# Designing a minibinder for a Thermodesulfatator protein

A glutamate on one of the target's loops sits within reach of two arginines on the starting binder and forms a salt bridge with each. The target is a formylmethanofuran dehydrogenase subunit E domain-containing protein from Thermodesulfatator, and the binder has 63 residues. Every structure and outcome here is computed, and none is measured in the lab.

Target sequence: MLLVDLELKVIAEKHGHLCPYLALGWRVGLFFKNFLLKKEFTSFENFFVLAYAHSCALSALELMNFKISCENIGEHVYVLQTITGDALSMIAVNAEIIIPPRELEELTWKIKSDTALYYEKAHYSYLFDNWIVDILNASEEELFVFPHERV

Starting binder: MIIDLGDRRYRARPLPVRRSPDGEEYVPVLVTVEPSGRRVLFELRADDADPAEIERVVREAAQ

Predicted starting complex, target first:
């Protein structure tokens, strides 16, 4: 059983499950909320999050009251922007965090093909939960890549 | 694009043009270092964001 922040638990309940990409979306949302609070904005309704990948992360962001747009090019990049399209903040997710562990991918295939043994299903759950924990516990520097200063 | 430095490879992917609040347009460039998987994100002015300039910036940053 995985212990998580109450807000994420509520988001997962409304979404229907907890998964690594839902946890990622929650972390992205927390970063953008903090960014807006530091800029002394008190409302998120005038801001969009543009995502370049379609995933459960979008559900988390929507449940955190962001407006969402998606231009799916398969990259976990998120842009906080105004309703007129001005980009205020951009983050990419570190590839090491969002790539499923190789062993987990192997076990997923066995589960989908109904060839997984009991201990393989248990190990899948362990790895799946550990991946979520890794996302939740990563520092912002480990999780996100920020734009370098203009070159 | 792929920029091969012998001991590592950089995969650079320009992203759609974005506009900053001051009205400047820029092209974000997502760079993945292979095989490590580390990522770097650059921003180039839209007027300067051609493949040759992207390659030059990536090579310079790798030094």
């Amino acid at each position: 059983m995985l212990l998580v922040d109450l807000e994420l638990k509520v988001i997962a309940e409304k979404h229907g499950h907890l998964c690594p990409y839902l946890a990622l979306g929650w972390r992205v949302g927390l970063f953008f909320k903090n960014f807006l609070l530091k800029k002394e904005f008190t409302s998120f309704e005038n801001f969009f999050v543009l995502a370049y990948a379609h995933s459960c992360a979008l559900s988390a962001l929507e449940l955190m009251n962001f407006k969402i747009s998606c231009e799916n090019i398969g990259e976990h990049v998120y842009v906080l922007q105004t309703i007129t399209g001005d980009a205020l903040s951009m983050i990419a997710v570190n590839a090491e965090i969002i790539i499923p562990p190789r062993e987990l991918e192997e076990l997923t295939w066995k589960i989908k093909s109904d060839t997984a043994l009991y201990y393989e299903k248990a190990h899948y759950s362990y790895l799946f939960d550990n991946w979520i924990v890794d996302i939740l516990n990563a520092s912002e520097e480990e999780l996100f890549v920020f734009p370098h200063e203009r070159v | 694009m792929i920029i091969d430095l012998g001991d590592r490879r950089y995969r650079a992917r320009p992203l759609p043009v974005r506009r900053s609040p001051d009205g400047e347009e820029y092209v974000p460039v997502l760079v993945t270092v292979e095989p490590s998987g580390r990522r770097v994100l650059f921003e180039l002015r839209a007027d300067d964001a051609d493949p040759a300039e992207i390659e030059r910036v990536v090579r310079e940053a790798a030094q």

That glutamate is the target's E75. Mutations always refer to the binder, and each mutant is compared with the template, meaning the best design so far.

## R13N+P28V+V57L

R13, on strand 2, salt-bridges the target's E75 and hydrogen-bonds to the backbone of its I73. P28, on strand 4, rests on target M90, and helical V57 grazes target V151. Does this mutant compromise binding?

Yes, severely, by prediction. No reliable complex emerges. Asparagine lacks arginine's reach and charge, a plausible cause, though any of the three mutations could contribute.

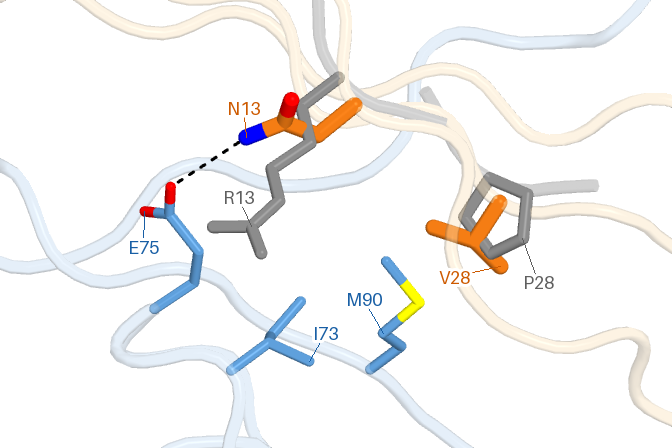
R13N and P28V near target I73, E75 and M90, with old side chains gray, new ones orange and target residues blue. In every panel, a dashed line is a polar contact in that particular model; only those that persist from model to model count as bonds in the text.

## L15E+L30M

L15, in a loop, touches the target's V77, while L30, on strand 4, lies against its E75. Does this pair strengthen the binder's hold?

No, predicted binding gets much weaker, and the binder's placement becomes uncertain. Putting a charge against a nonpolar valine may be costly, although L30M cannot be cleared.

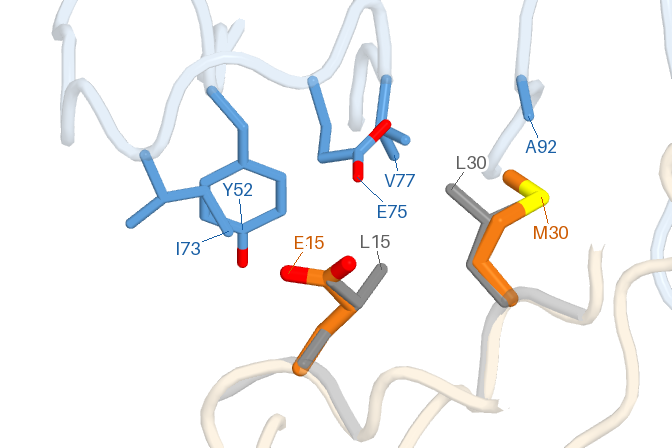
L15E and L30M, laid onto the template's pose, near target Y52, I73, E75 and V77.

## P28V+E43I

P28 sits on the target's M90, and E43, on strand 5, meets its P147. Is swapping both likely to hurt the interaction?

Yes, it is expected to hurt badly, leaving no dependable pose. P28V has now appeared in two such mutants, so proline's rigid ring may matter, but it is never tested alone.

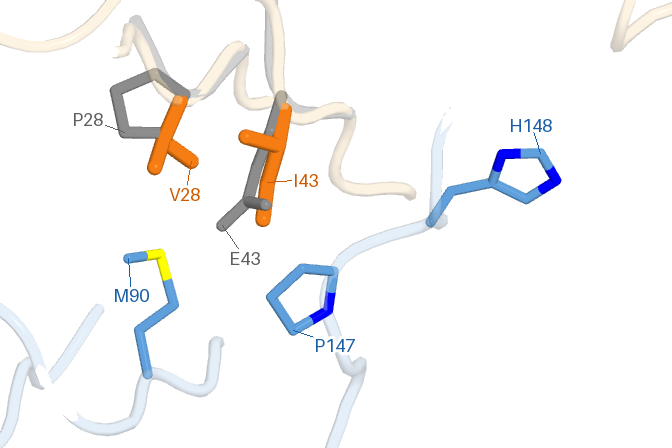
E43I and P28V near target M90, P147 and H148.

## S20R+R39Q+L41Q

S20, on strand 3, skims the target's D86 and A87. On strand 5, R39 salt-bridges target E75, and L41 covers target M90, F146 and P147 while pairing backbones with H148. Would ordering this mutant give you a better binder?

No, a far worse one is predicted, with no trustworthy docking. Losing a charge pair while making a nonpolar contact polar could explain it.

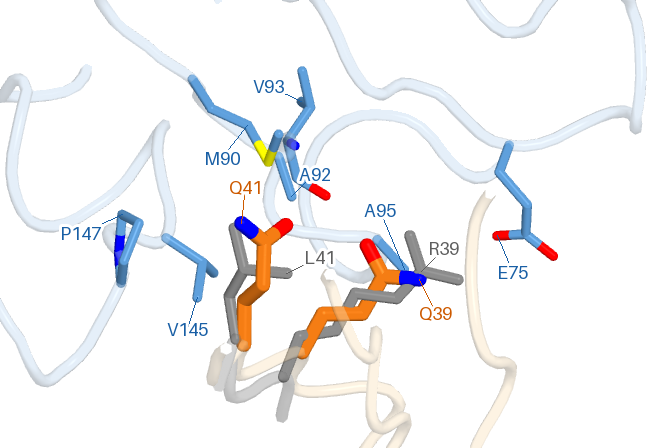
L41Q and R39Q near target E75, M90, A95 and P147.

## L15W+P21N

L15 leans on the target's V77, and the loop residue P21 brushes its D86, A87 and L88. Is this mutant a stronger or a weaker candidate?

Much weaker, the prediction suggests, and its position is unresolved. Tryptophan may be too bulky here, or the loop may need its proline.

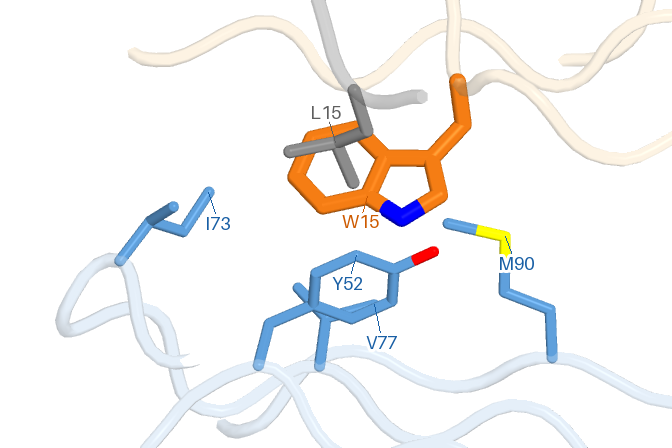
L15W near target Y52, I73, V77 and M90.

## R13H+P21I

R13 grips the target's I73 and E75, whereas P21 makes only glancing contact. Does replacing them compromise binding?

Yes, modelled binding falls sharply, with no convincing arrangement of the chains. Histidine is shorter than arginine and mostly uncharged, but the lost proline may share the blame.

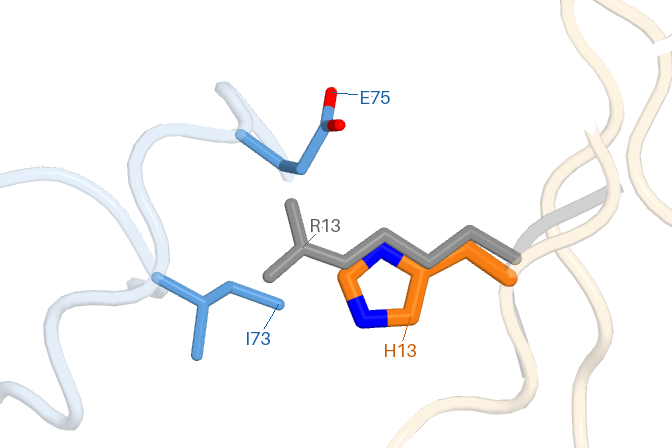
R13H near target I73 and E75.

## R39Y+L41I

R39 pairs with the target's E75 and touches its A95, and L41 lies across its M90, F146 and P147. Do these mutations tighten the hold?

No, the computed hold is far weaker. Y39 hydrogen-bonds to target E75 and touches A92, V93 and V145. I41 keeps target M90, P147 and the backbone pairing, trading F146 for A92 and V145. Meanwhile, binder L30 takes over target V77 from L15. The new contacts apparently fail to make up for the lost salt bridge or the altered shape at position 41.

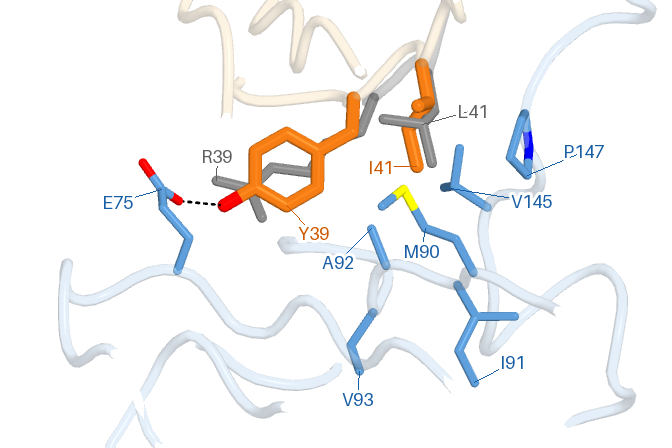
L41I and R39Y near target E75, M90, A92, V145 and P147.

## V40A+E43Q

Both residues are on strand 5, V40 against the target's H148 and E43 against its P147. Are these mutations likely to hurt?

No, they are predicted to help, and this mutant becomes the template. A40 only skims the target. Q43 keeps target P147, reaches R150 and hydrogen-bonds to the backbone of H148. Binder S20 also gains a hydrogen bond to target R150, while L41 leaves target F146. An amide can donate a hydrogen bond where a carboxylate cannot, which may explain the gain, though V40A could contribute.

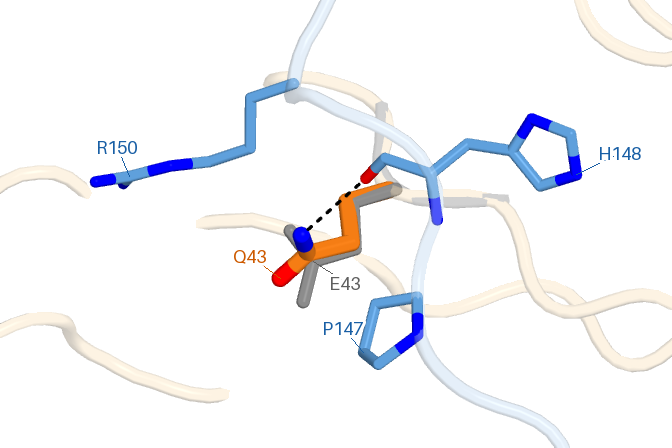
E43Q near target P147, H148 and R150.

## S20A+A40Y+Q43V

S20 hydrogen-bonds to the target's R150, A40 grazes its V145 and H148, and Q43 bonds to the H148 backbone. Would this mutant be a better one to order?

No, it is predicted to be worse. Both side-chain hydrogen bonds vanish, V43 retains only target P147, and Y40 adds no firm contact despite its size. The loss fits the idea that glutamine's amide is useful, without proving it.

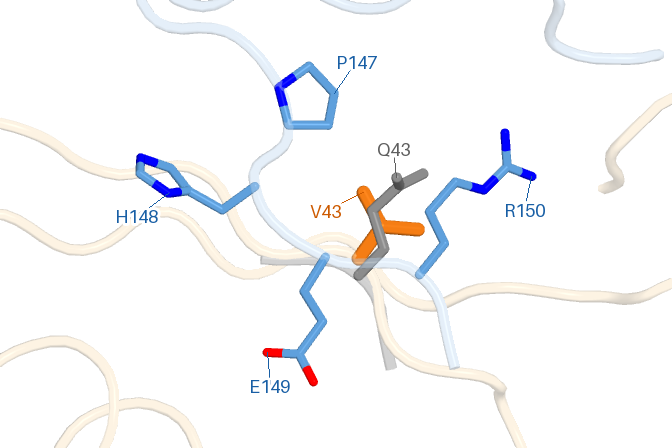
Q43V near target P147, H148, E149 and R150.

## L5I+S20A+Y26F

L5, on strand 1, has no lasting target contact. S20 hydrogen-bonds to the target's R150, and Y26, on strand 4, lies against that same arginine. Is this candidate stronger or weaker?

Stronger, in the prediction, so it becomes the template. I5 stays off the interface and A20 gives up the hydrogen bond. F26 keeps target R150 and adds A87 and M90, while binder R45 reaches target V151. Without its hydroxyl, the ring may suit those nonpolar neighbors better, but no mutation is isolated.

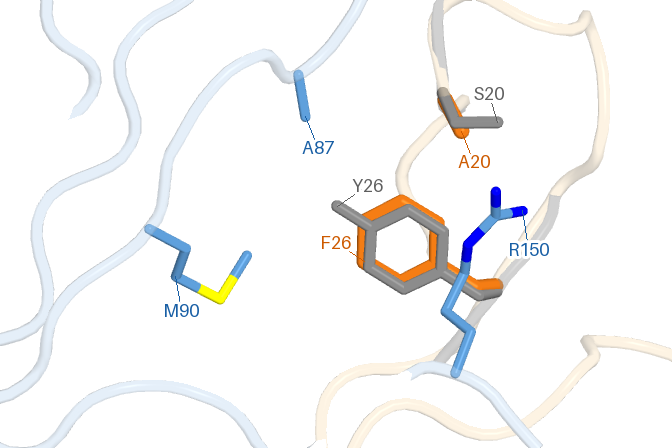
Y26F and S20A near target A87, M90 and R150.

## R45P+D48E

R45, on strand 5, touches the target's V151, and the loop residue D48 has no regular partner. Does this pair compromise binding?

No, predicted binding is intact, and the template stays. Neither new residue engages the target, so the contact from R45 seems dispensable.

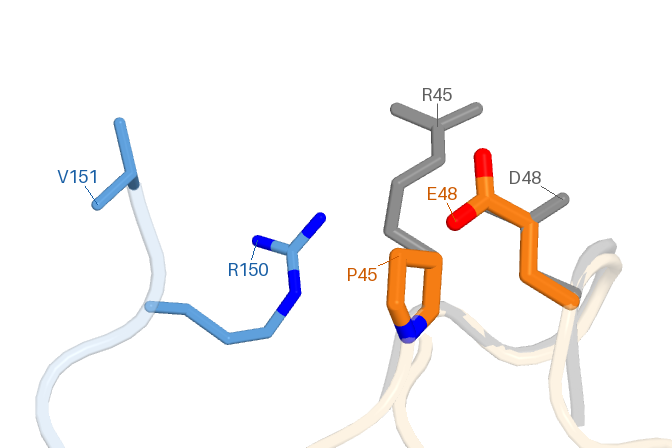
R45P and D48E near target R150 and V151.

## R18L+E60A+A62L

R18, on strand 3, touches the target's L50, salt-bridges its E71 and hydrogen-bonds to its Q81. E60 and A62 are helix residues outside the interface. Does this mutant strengthen the hold?

No, modelled binding stays roughly where it was, so the template is kept. L18 settles against target V79 and A87. Binder Q43 replaces F26 on target M90, and binder V57 meets target V151. Nonpolar contact may offset the lost polar bonds.

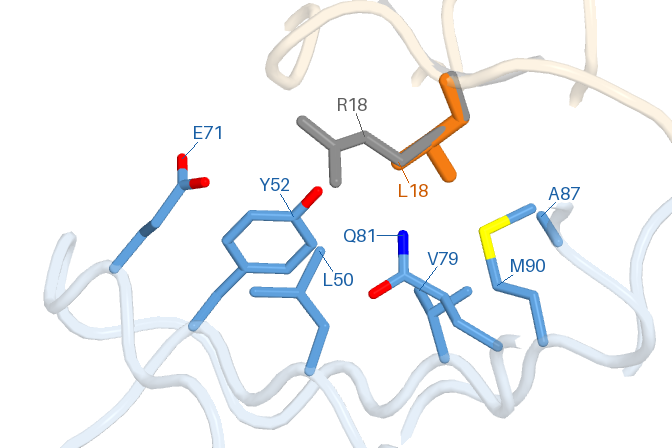
R18L near target L50, E71, V79, Q81 and A87.

## R18E+E24D

R18 pairs with the target's E71, and E24, on strand 4, pairs with its R150. Is this mutant likely to harm the interaction?

Yes, the expected harm is large, and no credible pose remains. Since leucine is tolerated at 18, repulsion from target E71 is a likelier cause than the missing arginine. The shorter D24 may also struggle to reach its partner.

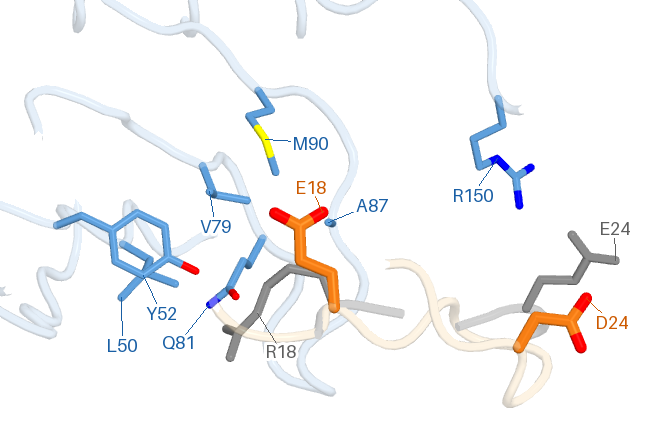
R18E and E24D, laid onto the template's pose, near target L50, Q81, A87 and R150.

## L30A+R38K+R39T

L30 lies against the target's E75. R39 salt-bridges it and, in this template, also bonds to the backbone of target V93. Neighboring R38 has no steady partner. Would ordering this mutant get you a better binder?

No, a much worse one, as computed. A30 and K38 only brush the target, and T39 moves to target V145 and the A95 backbone. Binder L15 and P16 displace R13 from its resting place on target I73. Stripping two partners from E75 probably drives the loss.

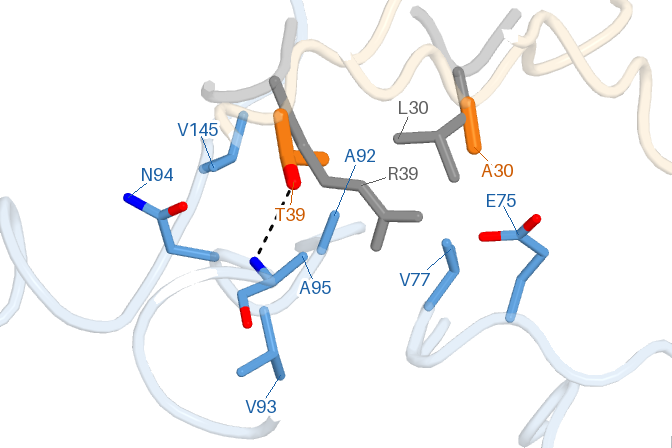
R39T and L30A near target E75, V77, V93, A95 and V145.

## R18D+L41F

R18 engages the target's L50, E71 and Q81, and L41 sits on its M90 and P147. Is this a stronger or a weaker candidate?

Far weaker, the model indicates. D18 touches only target A87. F41 spreads onto target V77, I91, A92, V145 and F146, yet binder Q43 loses its backbone hydrogen bond and R45 leaves the target. The larger ring may disturb strand 5, or an acid at 18 may be enough to explain the drop.

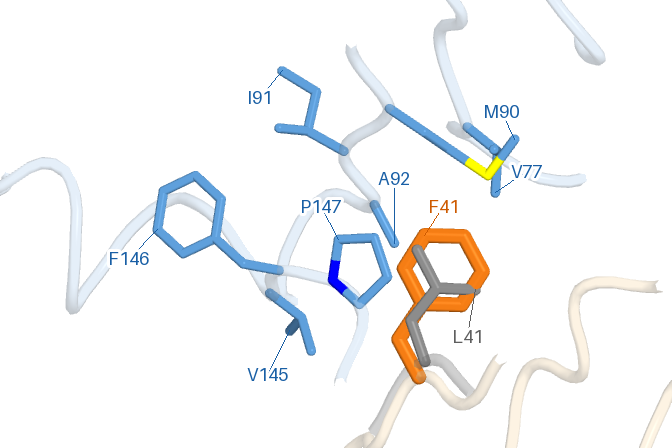
L41F near target V77, M90, A92, V145, F146 and P147.

## P16V+R39Q

P16, in a loop, rests on the target's Y52, and R39 links its E75 and V93. Does this mutant compromise binding?

Yes, predicted binding is weaker. V16 keeps target Y52, but Q39 exchanges the salt bridge and the V93 bond for a hydrogen bond to the target's A95 backbone. Binder F26 and R45 also lose contacts. As with the other replacements at 39, the missing positive charge is the likely problem.

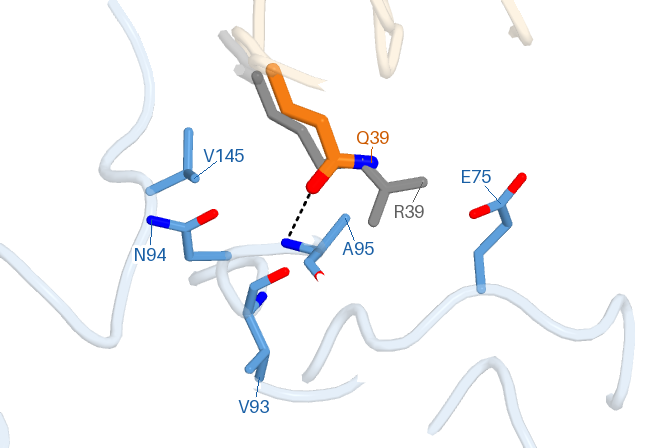
R39Q near target E75, V93 and A95.

## F26Y+P51S

F26 touches the target's A87, M90 and R150, while P51 is in the helix and makes no regular contact. Do these mutations strengthen the hold?

No, the predicted hold is about the same, and the template stands. Y26 keeps only target R150, and S51 remains uninvolved. This near-reversal cautions against crediting the earlier gain to phenylalanine alone.

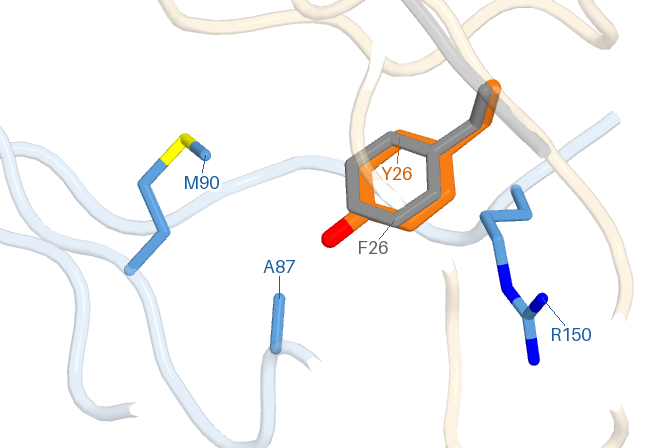
F26Y near target A87, M90 and R150.

## R13H+F26A

R13 holds the target's I73 and E75, and F26 spans its A87, M90 and R150. Is this pair likely to hurt?

Yes, it is predicted to weaken the interaction. H13 still touches both partners, but a hydrogen bond to target E75 replaces the salt bridge and the I73 backbone bond. A26 loses the target, binder R18 loses its salt bridge, and R45 lets go. Either mutation could be responsible. This time R13H leaves a recognizable complex, so its earlier collapse probably depended partly on P21I or the older template.

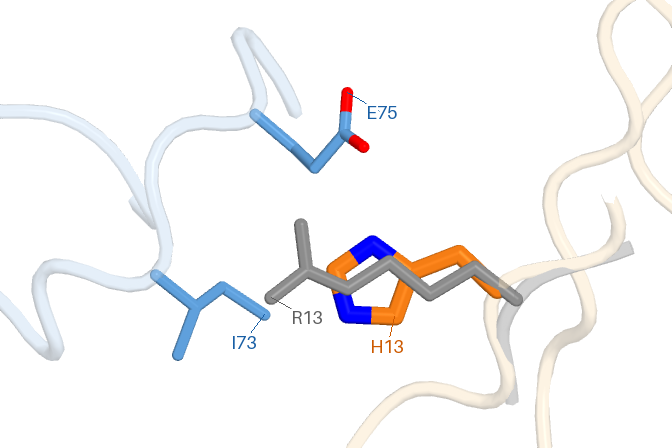
R13H near target I73 and E75.

## The final design

The best design carries L5I+S20A+Y26F+V40A+E43Q. It is predicted to bind better than the start, and its interface is modelled with confidence.

Final binder: MIIDIGDRRYRARPLPVRRAPDGEEFVPVLVTVEPSGRRALFQLRADDADPAEIERVVREAAQ

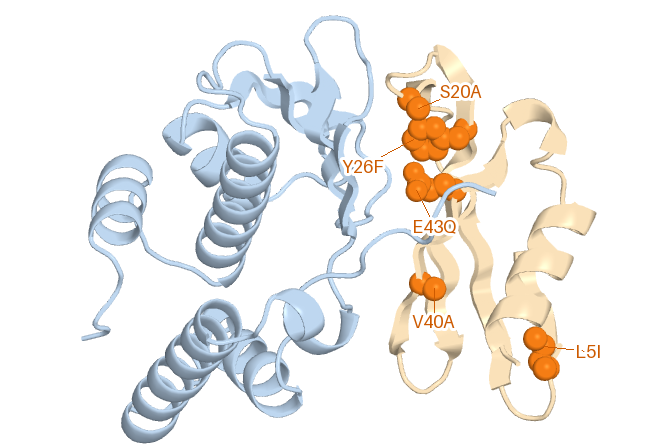
The final complex, with the target pale blue, the binder pale orange and side chains that differ from the start as orange spheres.

## What this target wants

Because mutations come in groups, these preferences are inferences. The predictions favor arginines at binder positions 13 and 39, paired with the target's E75, with L30 beside them. They favor moderate nonpolar side chains on the target's hydrophobic surface: L15 on V77, and P28 and L41 on M90. Every mutant that replaces one of these residues fares worse, even when it adds contacts.

Along the target's C-terminal stretch, the predictions favor backbone pairing from position 41, a glutamine at 43 that bonds to the H148 backbone, and an aromatic ring at 26 against R150. In the final model, binder D22 and E24 also salt-bridge that arginine, and the unmutated R19 fastens to target T84, D86 and A87.

Position 18 appears to accept arginine or leucine, and positions 45, 48, 51, 60 and 62 tolerate the changes tried. The predictions argue against an acid at 18, neutral replacements for the arginines around target E75, and charged, polar or oversized side chains at 15 and 41.